# Nanobody mutations against a marine N-acetyltransferase domain protein

The target is an N-acetyltransferase domain-containing protein from a marine metagenome.

Target sequence: MNMELKPVTVDDAEFLFDLLKQREGTVNISHKSLPDWKEHIQYVKKHDYQSWDIIWVENTRIGNIYLTKNNEIGIFIDKKFQFHGYGSKALEEFMKKNGKKRYLANINPTNYKSIQFFGKHGFTHIQNTYHKKID

Starting nanobody, numbered sequentially along the chain: QVQLVESGGGLVQAGDSLRLSCAASGRTSSILLMGWFRQAPGKERERVASIWVNSGYTDYADSVKGRFTISRDNAKRTLYLQMNTLKPEDTAVYYCAAVLRRSNLYWGQGTQVTVSS

The predicted pose of the binder on its target:
Amino acid sequence: MNMELKPVTVDDAEFLFDLLKQREGTVNISHKSLPDWKEHIQYVKKHDYQSWDIIWVENTRIGNIYLTKNNEIGIFIDKKFQFHGYGSKALEEFMKKNGKKRYLANINPTNYKSIQFFGKHGFTHIQNTYHKKID
Amino acid sequence: QVQLVESGGGLVQAGDSLRLSCAASGRTSSILLMGWFRQAPGKERERVASIWVNSGYTDYADSVKGRFTISRDNAKRTLYLQMNTLKPEDTAVYYCAAVLRRSNLYWGQGTQVTVSS
């Protein structure tokens, strides 16, 4: 498989914005509401991730994967390219590339596909996070 | 725009072989990735095999590796799925799919494959 993980640049901003639009309400707790375009561009330019890569297959952007400063992985594959095992391959290459002793994933408890995905790759449940909105 | 038409489905017995075809028409030069998917009654549609048009790179679901072969005839604009050593669990409606360069996803109408024991 000719997969490459390439660091995000501002040239990827439109693709990343389209991926944000595809997300459903099953995202993890660190997910923010959809920003306007100006906010998005600033975030792409000045993000605080340790690593943020575009997943390329056959010279085509198919998704993205990132590592926060707390070693938390997020991954999203463009819906039309899902079902091809690209997420699994990207996760394995990304973890090898970054070389951490432990990785975390924040998963919405209703996101069964993400729970299965990370579980398949050896992630185990360690804690629940609860929130309370103050009116 | 791309239109995809599957054919070659039918009723066969376990152990038999069957070859599915998917004829592509329209703007076929924009196709990046083609694949076969299947949906059994009461189940979600699942990937069977895929092929990247330019490189010829193929990928298969674990359940069909070694039994099924995806291929493409560029001159005829036709995608094939050779299915050998068929099992009753291969029974499903099989769909052809294509991803175009501009991120459009297109589906065929499907062809029924039924494998009796």

All structures and binding outcomes here are computed predictions, untested by experiment.

## S50Y

What happens when the binder's Ser50, in CDR2, becomes tyrosine? Predicted affinity falls. Serine only grazes the target's His84, and the variant has no reliable binding pose. There may be too little room here for an aromatic ring.

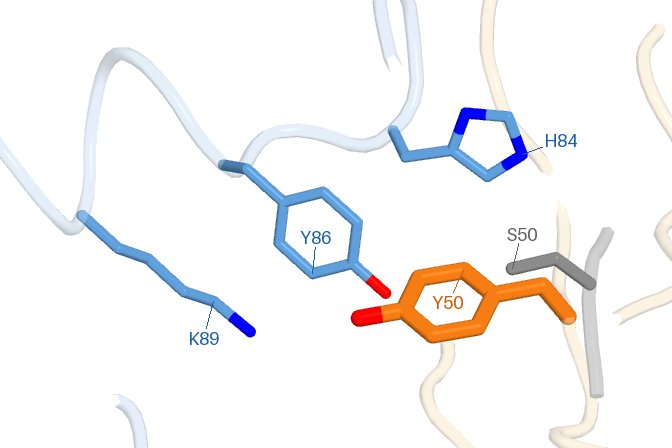
S50Y, with the old side chain gray, the new one orange, and target residues His84, Tyr86 and Lys89 blue. Throughout, dashed lines are the polar contacts of just the one model drawn; only those that persist from model to model count as bonds in the text.

## S55L

How does leucine fare in place of Ser55 in CDR2? The variant is predicted to bind far worse than the starting design. Serine hydrogen-bonds to the target's Glu58. The new pose is uncertain, but leucine's side chain cannot make that bond and probably suits a charged neighbor poorly.

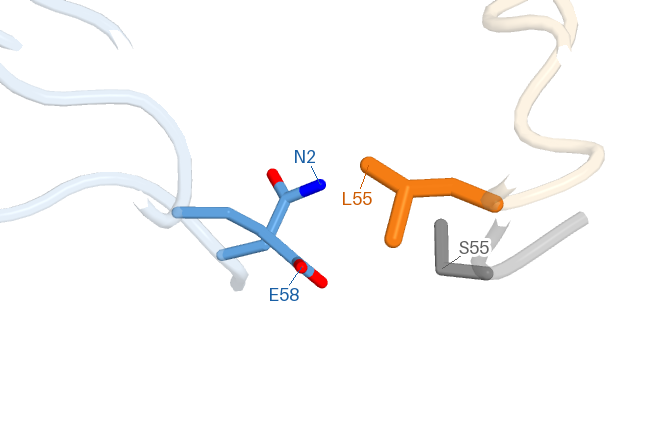
S55L beside the target's Asn2 and Glu58.

## L32T+S50N+S55N+V99Q

What do polar replacements across all three CDRs do? They are predicted to destabilize the complex greatly. In the starting binder, Val99 rests against the target's Lys80 and Phe81, Ser55 bonds to its Glu58, and Leu32 and Ser50 make glancing contacts. The variant cannot be placed confidently, and no single mutation can be blamed.

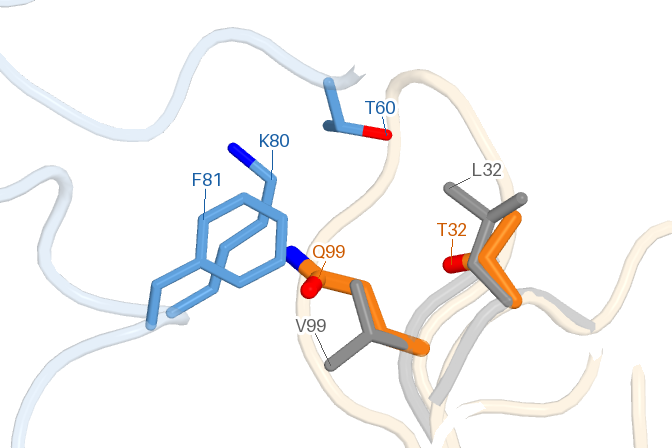
V99Q and L32T laid onto the earlier pose, with target residues Thr60, Lys80 and Phe81.

## W52I+S55R+D59F+N104Y

What if three CDR2 mutations accompany a tyrosine in CDR3? Predicted affinity falls sharply. The binder's Trp52 lies against target residues Val57, Glu58, Thr60, Phe81 and Tyr86, and hydrogen-bonds to Tyr86. Losing that ring along with Ser55 is a plausible cause, though the mutations come together and yield no dependable pose.

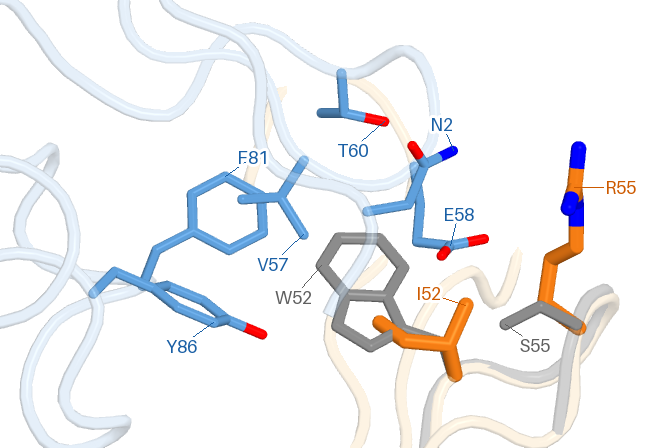
W52I and S55R overlaid on the earlier pose, near target residues Val57, Glu58, Phe81 and Tyr86.

## L32S+L33M+D59Q+L105E

How does the binder respond to replacing three leucines and Asp59? It is predicted to bind worse. Leu33 in CDR1 meets the target's Phe81 and His84, while Leu105 in CDR3 leans on the target's Lys80. Reduced nonpolar contact could matter, but the variant's placement is unresolved and the individual effects are unknown.

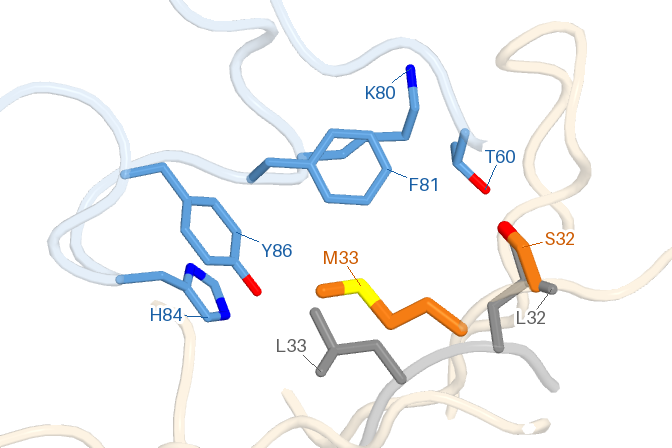
L33M and L32S with target residues Thr60, Phe81 and His84.

## L32I

Does it matter if Leu32 in CDR1 becomes its isomer, isoleucine? Predicted affinity rises, and this variant becomes the best design so far. Leucine only brushes the target's Thr60, whereas isoleucine sits against the target's Phe81. Branching closer to the backbone seems to put nonpolar surface where that aromatic ring can use it.

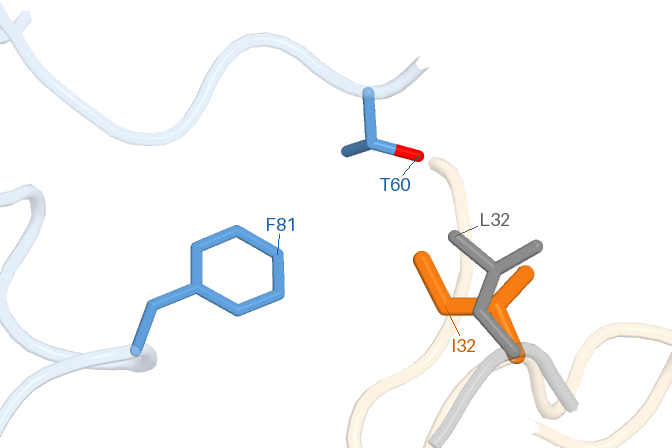
L32I beside the target's Thr60 and Phe81.

## S55G

With L32I carried forward, what does glycine do at binder position 55? It is predicted to destabilize the complex. The hydroxyl available to the target's Glu58 is gone, and no clear pose emerges. Since both glycine and leucine do worse, serine's hydrogen bond probably matters beyond its small size.

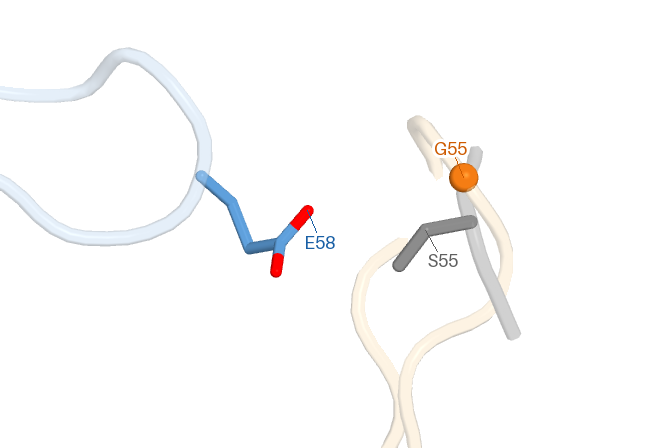
S55G next to the target's Glu58.

## W52F

What follows when phenylalanine replaces the binder's Trp52? Predicted affinity falls steeply. In the best design so far, tryptophan spans target residues Val57, Glu58, Thr60, Ile62, Phe81 and Tyr86, with a hydrogen bond to Tyr86. Phenylalanine is smaller and has no side-chain donor, which may explain why the variant finds no convincing fit.

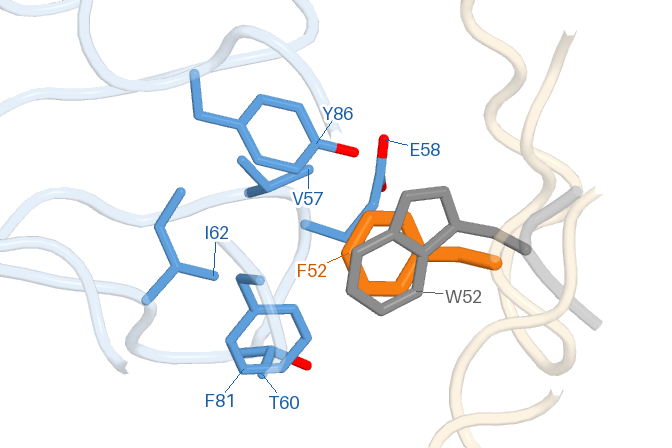
W52F among target residues Val57, Glu58, Thr60, Ile62, Phe81 and Tyr86.

## L33F

How does phenylalanine fare in place of Leu33 in CDR1? This variant is predicted to bind worse. The ring keeps leucine's contact with the target's Phe81 and also reaches its His84, but the binder's framework residue Arg47 loses contact with the target's Phe83. The added bulk may shift the interface, costing more than it gains.

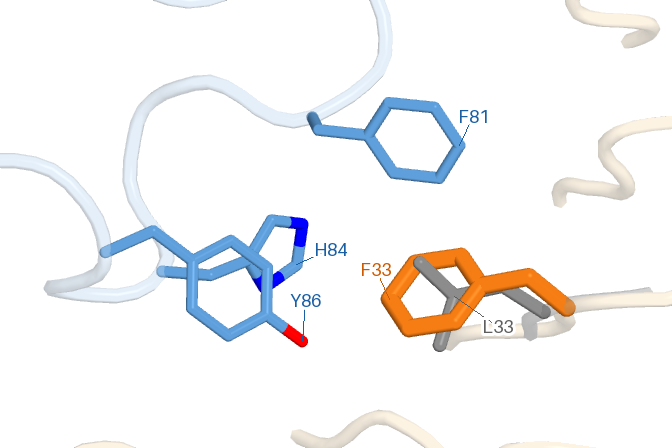
L33F with the target's Phe81, His84 and Tyr86.

## W52Y

What about tyrosine in place of the binder's Trp52? The mutation is predicted to destabilize the complex severely. Tryptophan's broad contact and its bond to the target's Tyr86 give way to an uncertain pose. Tyrosine is aromatic and can donate a hydrogen bond, so the indole's particular size and geometry appear to matter.

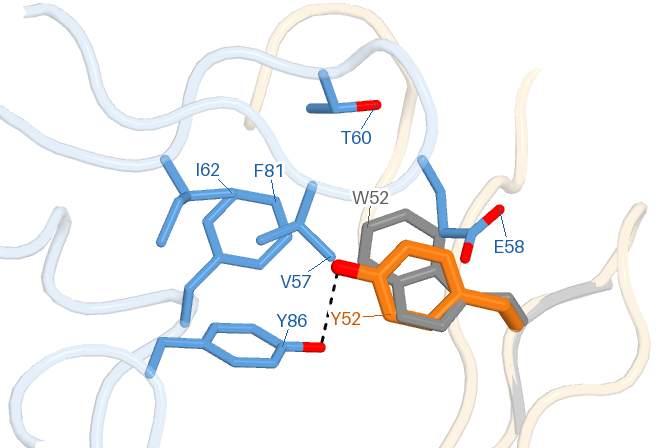
W52Y among target residues Val57, Glu58, Thr60, Ile62, Phe81 and Tyr86.

## S103L

What does exchanging Ser103 in CDR3 for leucine do? The variant is predicted to bind much worse. Serine only skims the target's Lys80, and the leucine variant has no trustworthy pose. The contacts do not explain so large a loss.

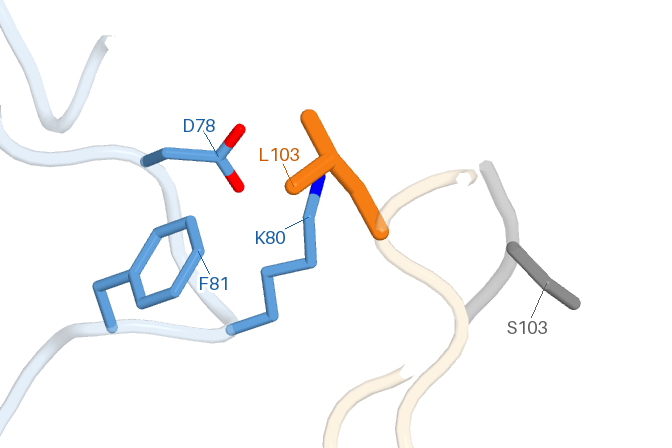
S103L laid onto the earlier pose, with target residues Asp78, Lys80 and Phe81.

## S50N+V99I+S103N+L105F

How do four larger side chains in CDR2 and CDR3 fare? Predicted affinity falls a long way. Beforehand, the binder's Ser50 hydrogen-bonds to the target's His84, and the three CDR3 residues gather around the target's Lys80. Crowding is possible, but no reliable pose shows it and no mutation is isolated.

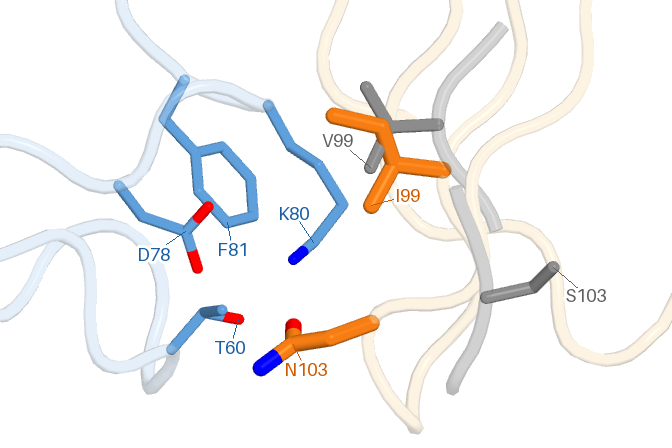
V99I and S103N near target residues Asp78, Lys80 and Phe81.

## N54A+Y57N+V99P+L105E

What comes of two mutations each in CDR2 and CDR3? Predicted affinity is about unchanged, so the L32I variant remains the best design so far. Binder position 57 trades tyrosine's contact with the target's Met1 for asparagine's hydrogen bond to the target's Glu58. In CDR3, Pro99 and Glu105 still meet the target's Lys80, but proline loses its Phe81. Binder position 54 has no lasting contact either way. Gains and losses may cancel.

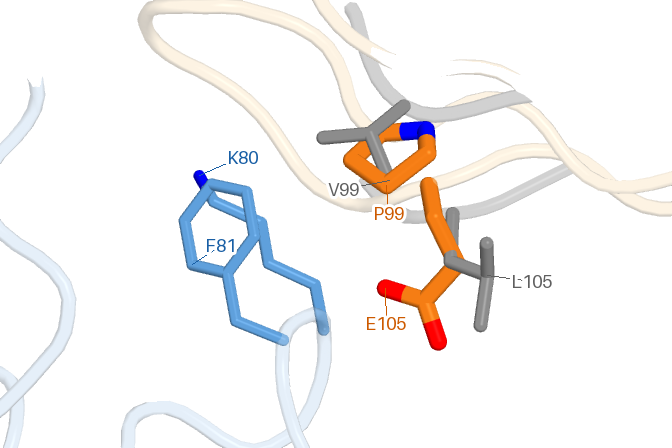
V99P and L105E beside the target's Lys80 and Phe81.

## V99E

What if Val99 in CDR3 becomes glutamate? The mutation is predicted to destabilize the complex greatly. Valine lies against the target's Lys80 and Phe81, while the variant has no settled pose. Glutamate might pair with lysine in principle, but a longer, charged side chain probably fits poorly beside the aromatic ring.

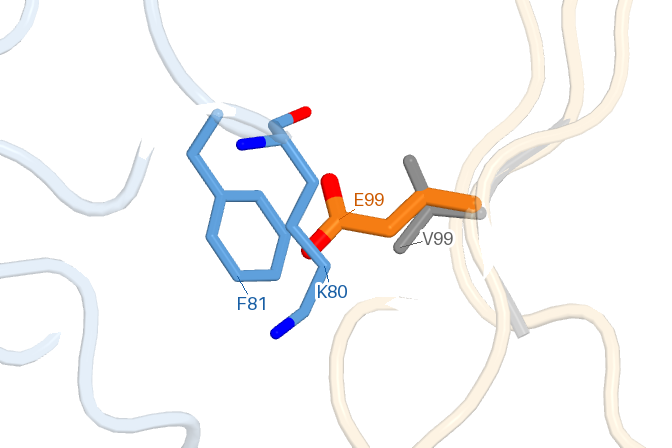
V99E overlaid on the earlier pose, with the target's Lys80 and Phe81.

## Y57L+D59I+V99L+S103R

How do three aliphatic replacements and an arginine affect the binder? It is predicted to bind far worse. Before mutation, its Tyr57 meets the target's Met1, its Val99 meets the target's Lys80 and Phe81, and its Asp59 and Ser103 hardly engage. Arginine could repel that lysine, but the pose is uncertain and any of the mutations may contribute.

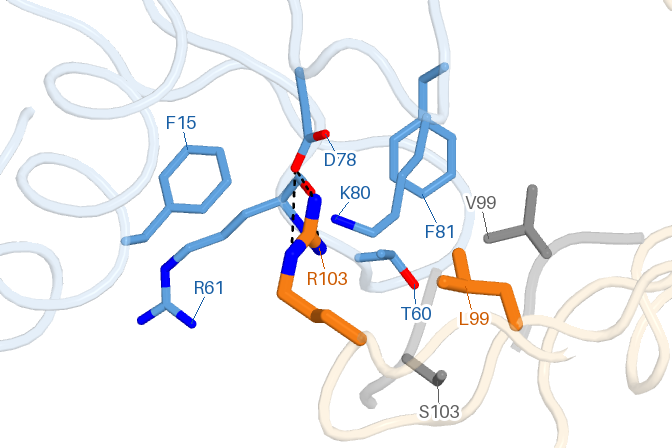
S103R and V99L with target residues including Asp78, Lys80 and Phe81.

## V99T

What if the binder's Val99 becomes threonine? The mutation is predicted to stabilize the complex and joins L32I in the best design so far. Threonine preserves the contacts with the target's Lys80 and Phe81 and adds a hydrogen bond to the Lys80 backbone. It probably benefits from offering a hydroxyl within valine's shape. Elsewhere, the binder's Glu44 gains a hydrogen bond to the target's Gln116 and its Tyr57 meets the target's Glu58, while its Arg47 leaves the target's Phe83.

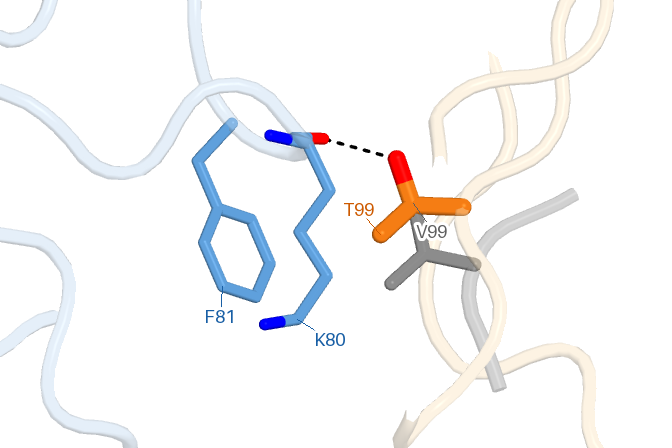
V99T beside the target's Lys80 and Phe81.

## N104G

What does glycine do in place of Asn104 in CDR3? Predicted affinity rises, and N104G is carried forward. Both residues only graze the target's Lys80, so the contacts do not explain the gain. Glycine might let the loop adopt a less strained shape.

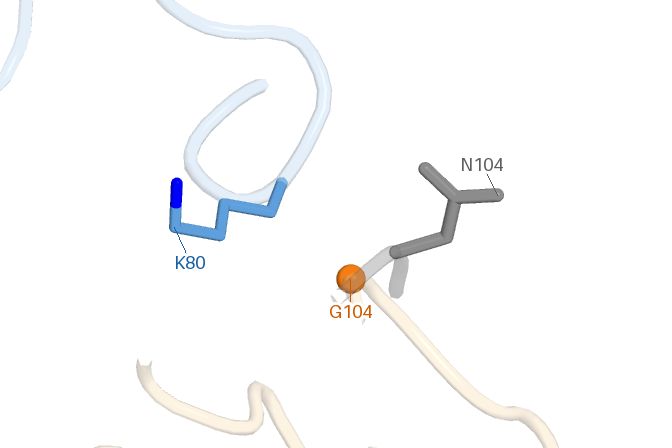
N104G near the target's Lys80.

## S50A+Y57N+T58M+L105Q

How do three CDR2 mutations fare alongside a glutamine in CDR3? The variant is predicted to bind better, and all four are kept. The binder's Asn57 retains contact with the target's Glu58 and adds a hydrogen bond to it. The binder's Gln105 stays against the target's Lys80, gives up its Phe83 and hydrogen-bonds to its Gln82 backbone. Binder position 50 still just brushes the target's His84, and position 58 still has no lasting contact. The new bonds may explain the gain, but no mutation can be credited alone.

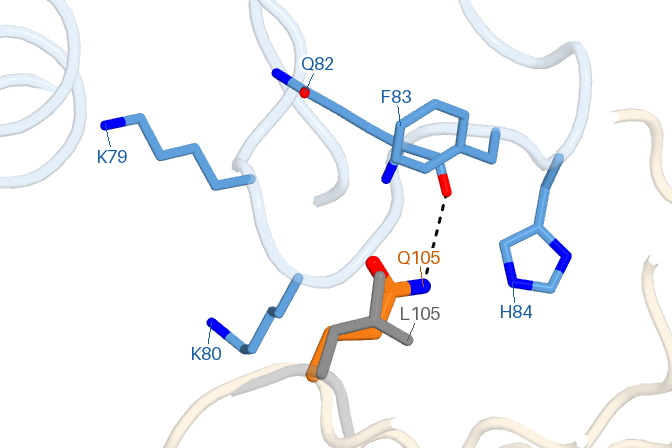
L105Q with target residues Lys79, Lys80, Gln82, Phe83 and His84.

## L32I+S50A+Y57N+T58M+V99T+N104G+L105Q

The best design overall carries these seven mutations and is predicted to bind far better than the starting nanobody, with a confidently modelled interface.

Final sequence: QVQLVESGGGLVQAGDSLRLSCAASGRTSSIILMGWFRQAPGKERERVAAIWVNSGNMDYADSVKGRFTISRDNAKRTLYLQMNTLKPEDTAVYYCAATLRRSGQYWGQGTQVTVSS

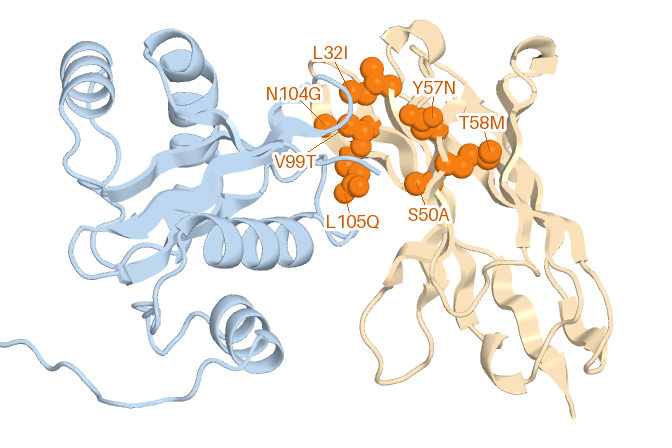
The whole final complex, with the target pale blue, the binder pale orange and side chains that differ from the start as orange spheres.

## What this target wants from a binder

The predictions favor closely fitted side chains around the target's Phe81, supplied by the binder's Ile32, Leu33, Trp52 and Thr99. Tryptophan at 52 offers a broad ring and a hydrogen bond to the target's Tyr86, while threonine at 99 combines a compact shape with a bond to the target's Lys80 backbone. Framework residues Phe37, Arg47 and Trp107, never varied here, cover the target's Phe83 and His84.

Around this core, the predictions favor neutral hydrogen-bonding groups: the binder's Ser55 and Asn57 for the target's Glu58, and its Gln105 for the target's Gln82 backbone. Support for Asn57 and Gln105 comes only from combined mutations. Small residues suit binder positions 50, 103 and 104.

The models argue against smaller rings at binder position 52, losing the hydroxyl at 55, aromatic bulk at 33 or 50, glutamate at 99 and leucine at 103. Even a position with little contact can be costly to enlarge in predicted affinity.